The target is the ATP synthase F1 complex delta/epsilon subunit N-terminal domain-containing protein from Eubacteriales.

Target sequence: MLDRLTLTILTADKRFYQGDVKRINITNKEGILEILPNHIPLITTVIPSVTRFVDIEGKEHRLFTSAGIIRVKKGQVDLLCEDSKWVDNQ

Starting nanobody, numbered sequentially along the chain: QVQLVETGGGLVQAGGSLRLSCATSGFTGSHYIAGWYRQAPGKERELVASITSLGGIEYADSVKGRFTISRDNAKNTISLEMNSLKPDDTAVYYCNIDDLSSGADGNWGQGTQVTVSS

Here is the predicted structure of the unmutated complex.
Amino acid sequence: MLDRLTLTILTADKRFYQGDVKRINITNKEGILEILPNHIPLITTVIPSVTRFVDIEGKEHRLFTSAGIIRVKKGQVDLLCEDSKWVDNQ
Amino acid sequence: QVQLVETGGGLVQAGGSLRLSCATSGFTGSHYIAGWYRQAPGKERELVASITSLGGIEYADSVKGRFTISRDNAKNTISLEMNSLKPDDTAVYYCNIDDLSSGADGNWGQGTQVTVSS
């Protein structure tokens, strides 16, 4: 039973984020999905949107992510998109 | 079936250069992460360099400025140019392609030995 996800966000020019997180919310054409540890395997496209994740310290991070593909399996979340940037400059 | 064949390893003196090549066959994915990894005896396999289907490149800190990863889709090869080699670079080098649109685990080839003498 997993208590965290390993999140990797890759863009066309770099690894934008790598770390363990408690959960991530992504947006596909059907709506917003929340990915928790132990989520069943999932492969879906994502649409341009604000993506949110909570790190293991409980802090929420928000970033714009362009269209791309996300894969969830065995507690690993890999998001590949063209471009990303943090939403709040704080 | 995806097959990966690493070549280009060998024995080289410190400060020298090698170029590794990874021939891929049977791979047709359009969303992937390709990379070179290495494993020294008694250590865990570590990422050396990666390149994504979108062209994003990353290097391990220990090789930045010395190694260059490149991809030739027409020849189905992933290359690693290694310059200014150090004894600490001694390891078996493996390539891998991770298809993000697949639920299947990737396979590893036999690797190619790189030995750097002082």

All structures and binding effects described here are inferred by computation, and none has been measured.

What does T52I+G106P do to the starting nanobody?

Result: The mutant is predicted to improve binding and becomes the best design so far. In the binder's CDR2, Thr52 rests against target Leu80, while Ile52 reaches Leu10 as well, plausibly suiting these nonpolar neighbours better. Binder His31 also gains Leu80, though binder Leu54 loses Cys81. Position 106 in CDR3 makes no lasting contact either way. Both swaps carry forward, and neither can be credited alone.

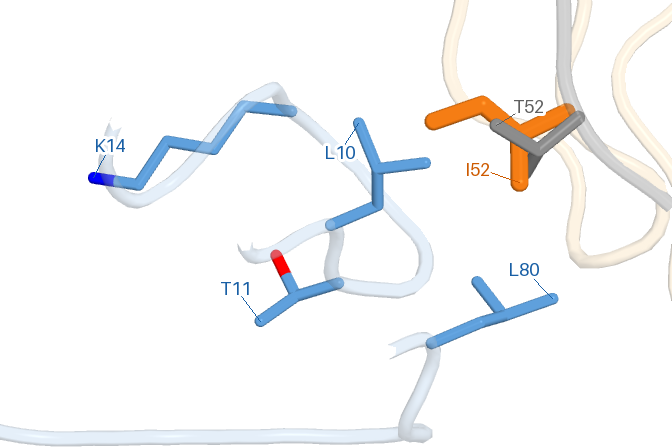
T52I beside target Leu10, Thr11, Lys14 and Leu80, with the old side chain gray, the new one orange and target residues blue. Each close-up shows one of several predicted models, with close polar atoms joined by dashes; some don't hold up in repeat predictions, and the text doesn't count them.

How does H31I, in CDR1, compare with this design?

Result: The modelled interaction gets much weaker, so His31 stays. Histidine lies against target Ile69 and Leu80, but the mutant cannot be placed reliably. Its ring shape or polarity may matter even among nonpolar neighbours.

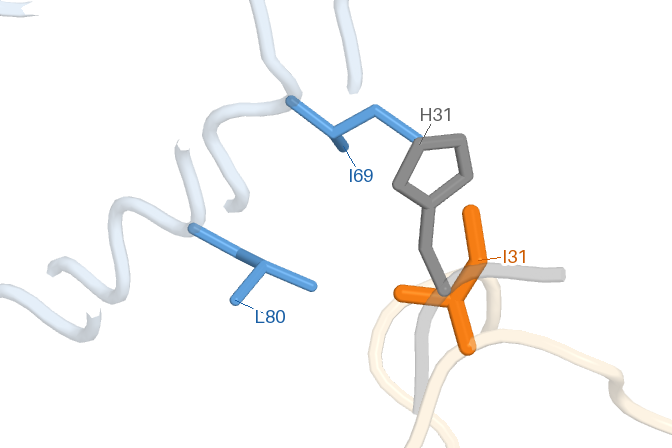
H31I with target Ile69 and Leu80.

What follows from G56T in CDR2?

Result: This swap is expected to reduce affinity and is dropped. Binder Gly56 forms a backbone-to-backbone hydrogen bond with target Ala12, whereas the mutant's position is uncertain. Threonine branches close to the backbone and might disturb that pairing.

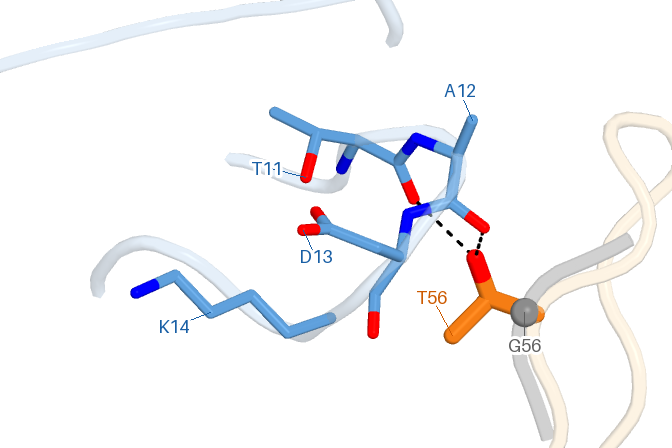
G56T with target Thr11, Ala12, Asp13 and Lys14.

What is the effect of D105N in CDR3?

Result: It is predicted to impair binding, and Asp105 remains. The aspartate forms salt bridges with target Lys73 and Lys74, while neutral asparagine holds no lasting contact. Binder Gly103 also loses its backbone hydrogen bond to Lys73, although Ile52 gains target Ala12. The negative charge probably anchors this stretch of loop.

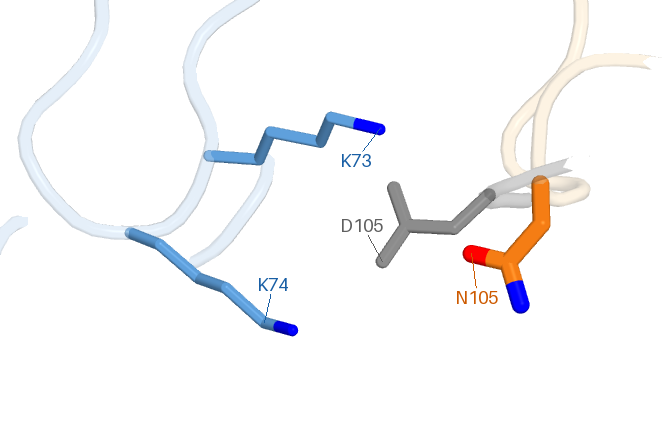
D105N with target Lys73 and Lys74.

And D98N, in the same loop?

Result: Expected affinity falls, so the swap is discarded. Binder Asp98 makes a salt bridge with target Arg71, which becomes a neutral hydrogen bond with asparagine. That pairing seems worth more than relieving the like-charge approach to target Asp78, or Ile52's new contact with target Lys14.

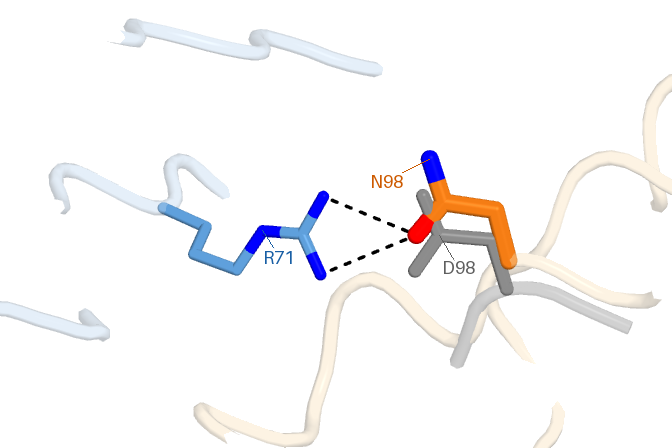
D98N with target Arg71.

How does Y32D+L54I fare?

Result: The modelled interaction gets weaker, and neither swap is kept. Binder Tyr32 in CDR1 only grazes target Leu80, while Leu54 in CDR2 sits against Ala12, Leu80 and Glu82. The mutant has no dependable placement, and this comparison cannot separate the two swaps.

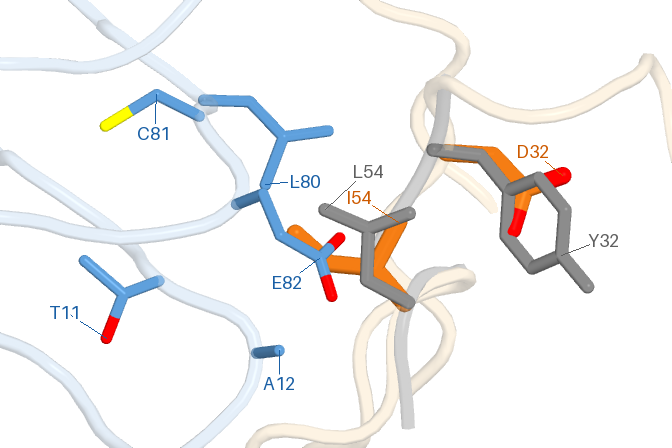
L54I and Y32D with target Thr11, Ala12, Leu80, Cys81 and Glu82.

What about Y32S alone?

Result: Serine is predicted to impair binding, so Tyr32 stays. Both residues merely brush target Leu80, yet the mutant loses backbone hydrogen bonds from binder Asp99 and Ser102 to target Arg71, and from Gly103 to Lys73. The tyrosine may therefore support the shape of CDR3.

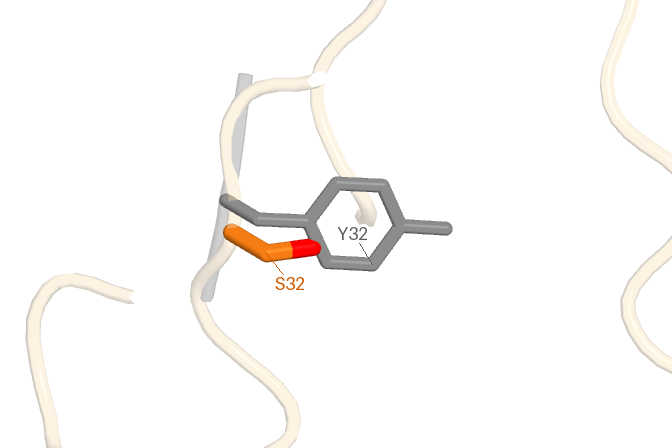
Y32S, with no target residue near enough to be drawn.

What happens with S101D in CDR3?

Result: The swap is expected to reduce affinity and is set aside. Binder Ser101 lightly touches target Ile43 and Ile69, and with aspartate the binding arrangement becomes uncertain. A charge beside these nonpolar residues may be costly to shield from water.

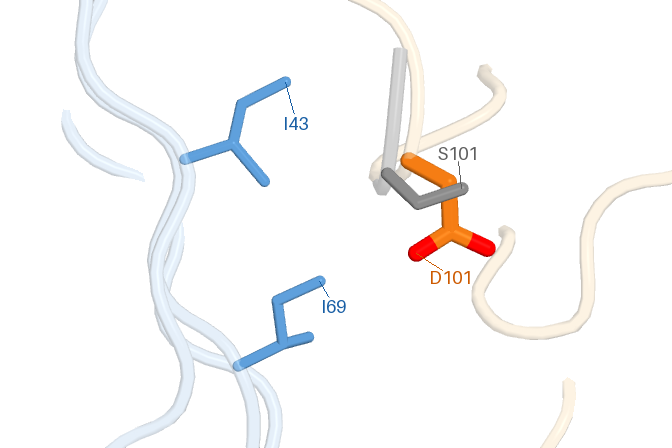
S101D with target Ile43 and Ile69.

How does H31Y+E58Q compare with the best design so far?

Result: Predicted binding is greatly impaired, and both swaps are dropped. One enlarges the binder ring lying on target Ile69 and Leu80. The other removes the CDR2 charge that pairs with target Arg15. Either could be responsible, and the mutant is placed too uncertainly to tell.

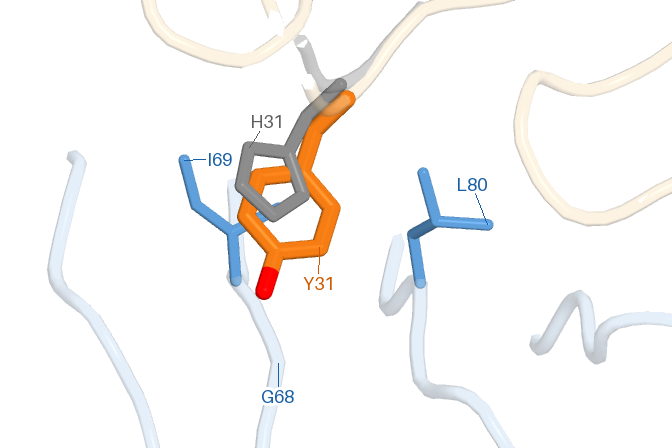
H31Y with target Gly68, Ile69 and Leu80.

What does D98W do?

Result: The modelled interaction gets far weaker, so Asp98 is retained. Tryptophan cannot make the salt bridge to target Arg71, and no reliable complex emerges. As with asparagine, the lost charge probably hurts, and bulk may add to the cost.

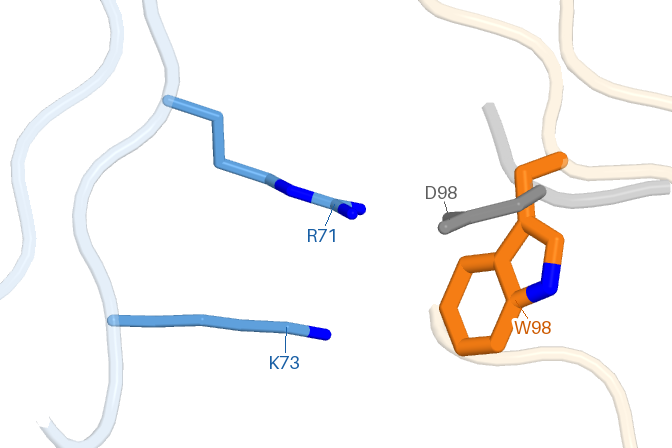
D98W laid onto the earlier design's pose, with target Arg71 and Lys73.

What comes of L54R+G55Q in CDR2?

Result: The pair is expected to reduce affinity and is not adopted. Binder Arg54 gains a salt bridge with target Glu82 but gives up leucine's contacts with Ala12 and Leu80. Gln55 settles against Ala12, which glycine only skimmed, and binder Gly103 loses its hydrogen bond to Lys73. The lost nonpolar contact may outweigh the new charge pair, though either swap could contribute.

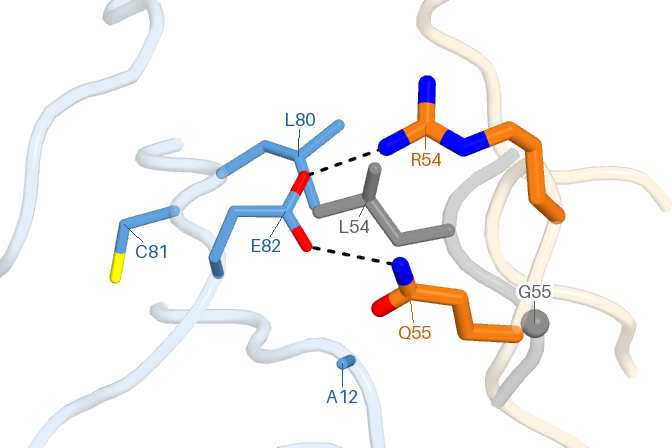
L54R and G55Q with target Ala12, Leu80, Cys81 and Glu82.

How does G103L, in CDR3, affect the interface?

Result: It is predicted to improve binding greatly, giving a new best design so far. Binder Gly103 offers only a backbone hydrogen bond to target Lys73. Leucine keeps this and nestles against Pro41, Ile43 and Arg71, apparently covering nonpolar surface that glycine left unused.

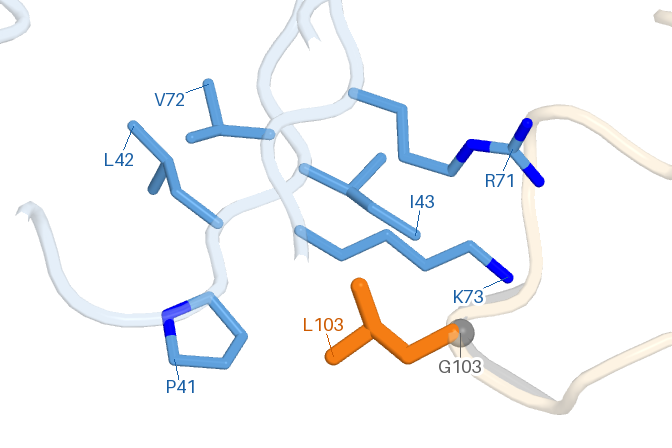
G103L with target Pro41, Leu42, Ile43, Arg71, Val72 and Lys73.

With Leu103 in place, what does S102A do?

Result: Expected affinity is about unchanged, and Ser102 stays. Alanine preserves the backbone hydrogen bond to target Arg71, suggesting that the hydroxyl is dispensable. Binder Leu103 loses contact with Arg71 and Ala104 loses its backbone hydrogen bond to Lys73, without evident cost.

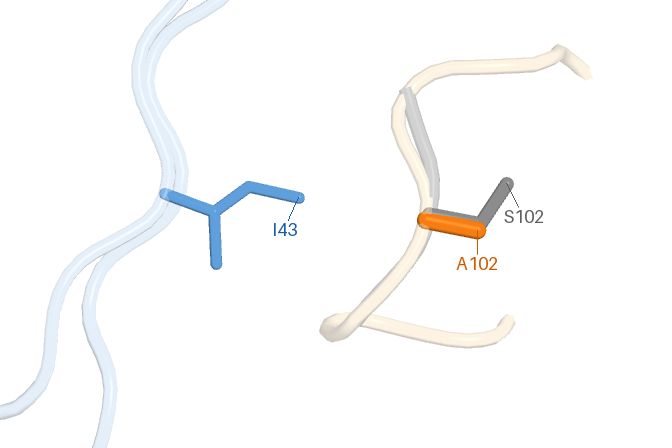
S102A with target Ile43.

What is the outcome of G56D+L103V?

Result: The modelled interaction weakens, so neither swap carries forward. Binder Asp56 keeps the backbone bond to target Ala12 and touches Asp13 and Lys14. The shorter Val103 retains Pro41 and Ile43 but loses Arg71 and the hydrogen bond to Lys73. Binder Asp98 also no longer lies close to target Asp78. Valine's shorter reach or an acid beside Asp13 could explain the decline.

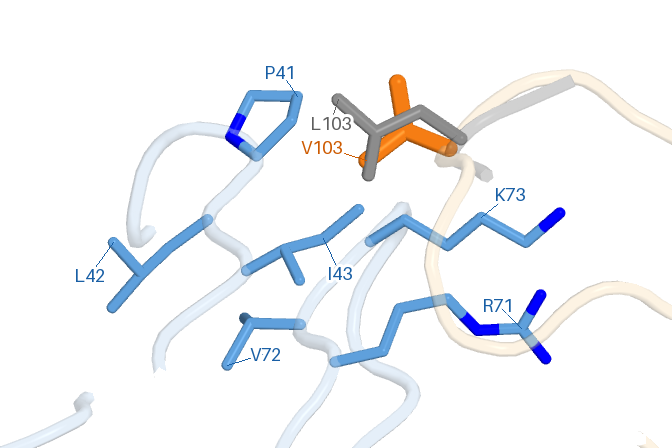
L103V with target Pro41, Leu42, Ile43, Arg71, Val72 and Lys73.

What about D99T in CDR3?

Result: This mutant is expected to reduce affinity sharply and is discarded. Binder Asp99 hydrogen-bonds through its backbone to target Arg71, whereas threonine makes no lasting contact. Binder Leu54 also loses Leu80, Asp105 loses its salt bridge to Lys73, and Asp98 is no longer near Asp78. Such scattered changes suggest that Asp99 helps set the loop's shape.

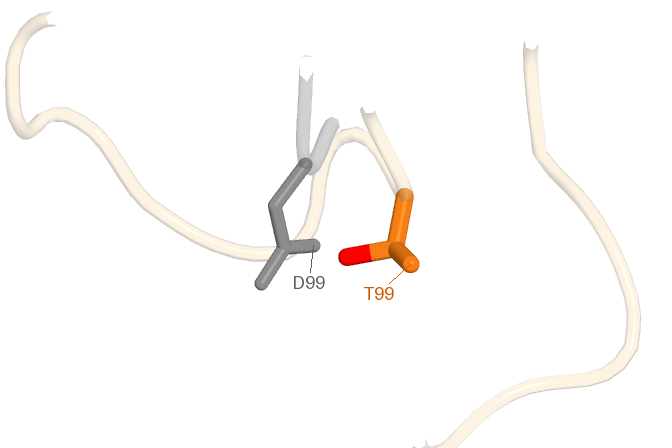
D99T, with no target residue near enough to be drawn.

How does E58D fare in CDR2?

Result: The modelled interaction is essentially the same, and Glu58 remains. The shorter aspartate still forms the salt bridge with target Arg15 and also rests against it. Either acid seems able to reach this flexible partner.

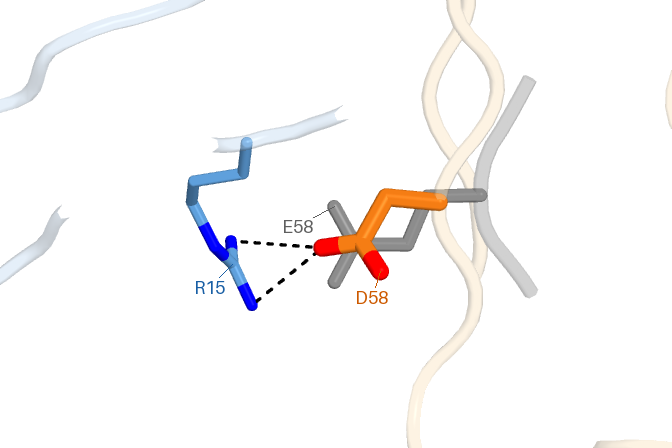
E58D with target Arg15.

What does L103K do?

Result: Lysine is predicted to impair binding severely, so the binder keeps Leu103. Contacts with target Pro41 and Ile43 survive, as does the backbone hydrogen bond to Lys73, but the contact with Arg71 goes. A positive charge is probably unwelcome beside Arg71 and Lys73.

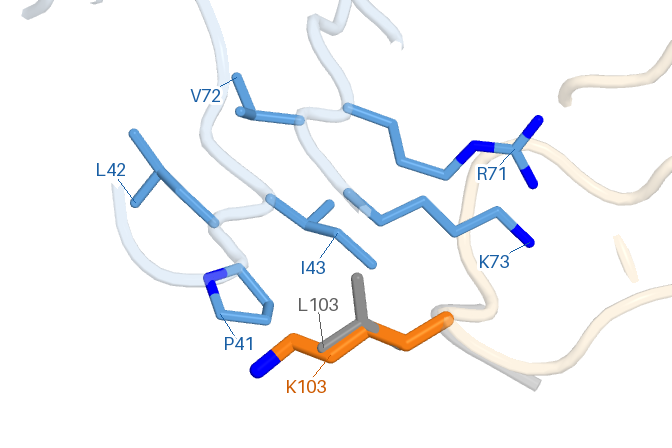
L103K with target Pro41, Leu42, Ile43, Arg71, Val72 and Lys73.

What is the effect of L54I by itself?

Result: No clear change in affinity is expected, and Leu54 stays. Isoleucine keeps target Ala12 and Leu80 and trades Glu82 for Thr11, while binder Ile52 picks up Leu80. Either nonpolar shape appears to fit. This points to Y32D as the likelier problem in Y32D+L54I, although that mutant lacked Leu103.

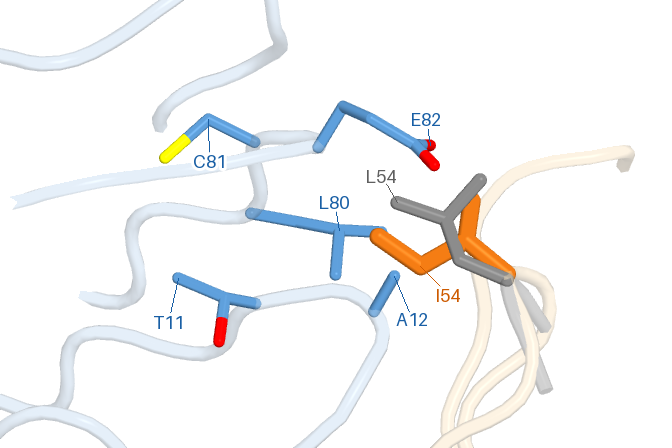
L54I with target Thr11, Ala12, Leu80, Cys81 and Glu82.

What happens with G56Y?

Result: The modelled interaction gets much stronger, and the swap is kept. Binder Tyr56 preserves glycine's backbone bond to target Ala12, lies across Leu10, Asp13, Lys14 and Arg15, and hydrogen-bonds to the backbone of Arg15. Binder Ile52 gains Leu80, and Leu54 gains Thr11 and Cys81. A long ring with a polar tip seems to use this surface in a way that threonine and aspartate cannot.

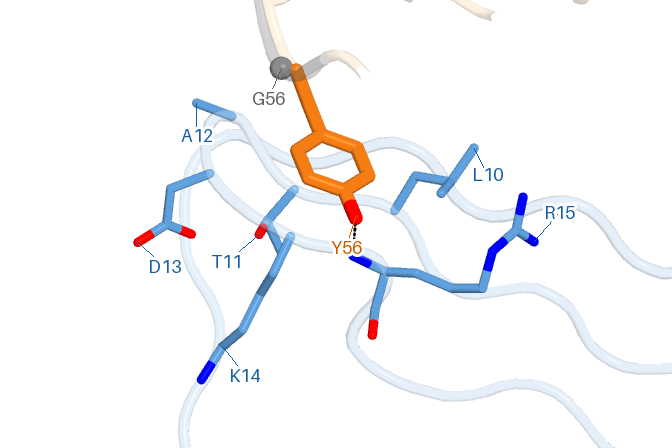
G56Y with target Leu10, Thr11, Ala12, Asp13, Lys14 and Arg15.

The best design overall carries T52I+G56Y+G103L+G106P. It is predicted to bind far better than the starting nanobody, and its interface is modelled with confidence.

Final sequence: QVQLVETGGGLVQAGGSLRLSCATSGFTGSHYIAGWYRQAPGKERELVASIISLGYIEYADSVKGRFTISRDNAKNTISLEMNSLKPDDTAVYYCNIDDLSSLADPNWGQGTQVTVSS

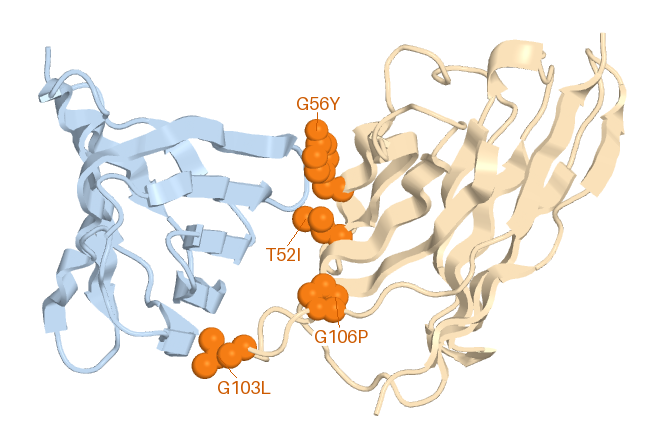
The whole final complex, with the target pale blue, the binder pale orange and side chains that differ from the start as orange spheres.

For this target, the predictions favor nonpolar contact combined with well-placed acids. Binder His31, Ile33, Ile52, Leu54 and Leu100 cover the surface formed by target Leu10, Ile69 and Leu80, with isoleucine also acceptable at 54. The largest predicted gains come from replacing glycines with side chains that add contact while preserving backbone hydrogen bonds: tyrosine at 56, along target Leu10 and Asp13 to Arg15, and leucine at 103, against target Pro41, Ile43 and Arg71.

The target's basic residues are best met by binder Asp98 for Arg71, Asp105 for Lys73 and Lys74, and either acid at 58 for Arg15. Binder Tyr32 and Asp99 appear worth keeping to support CDR3's backbone bonds to Arg71 and Lys73, while position 102 accepts serine or alanine. The predictions disfavor removing the charge at 98 or 105, and placing isoleucine at 31, serine at 32, threonine at 56 or 99, aspartate at 101 or lysine at 103.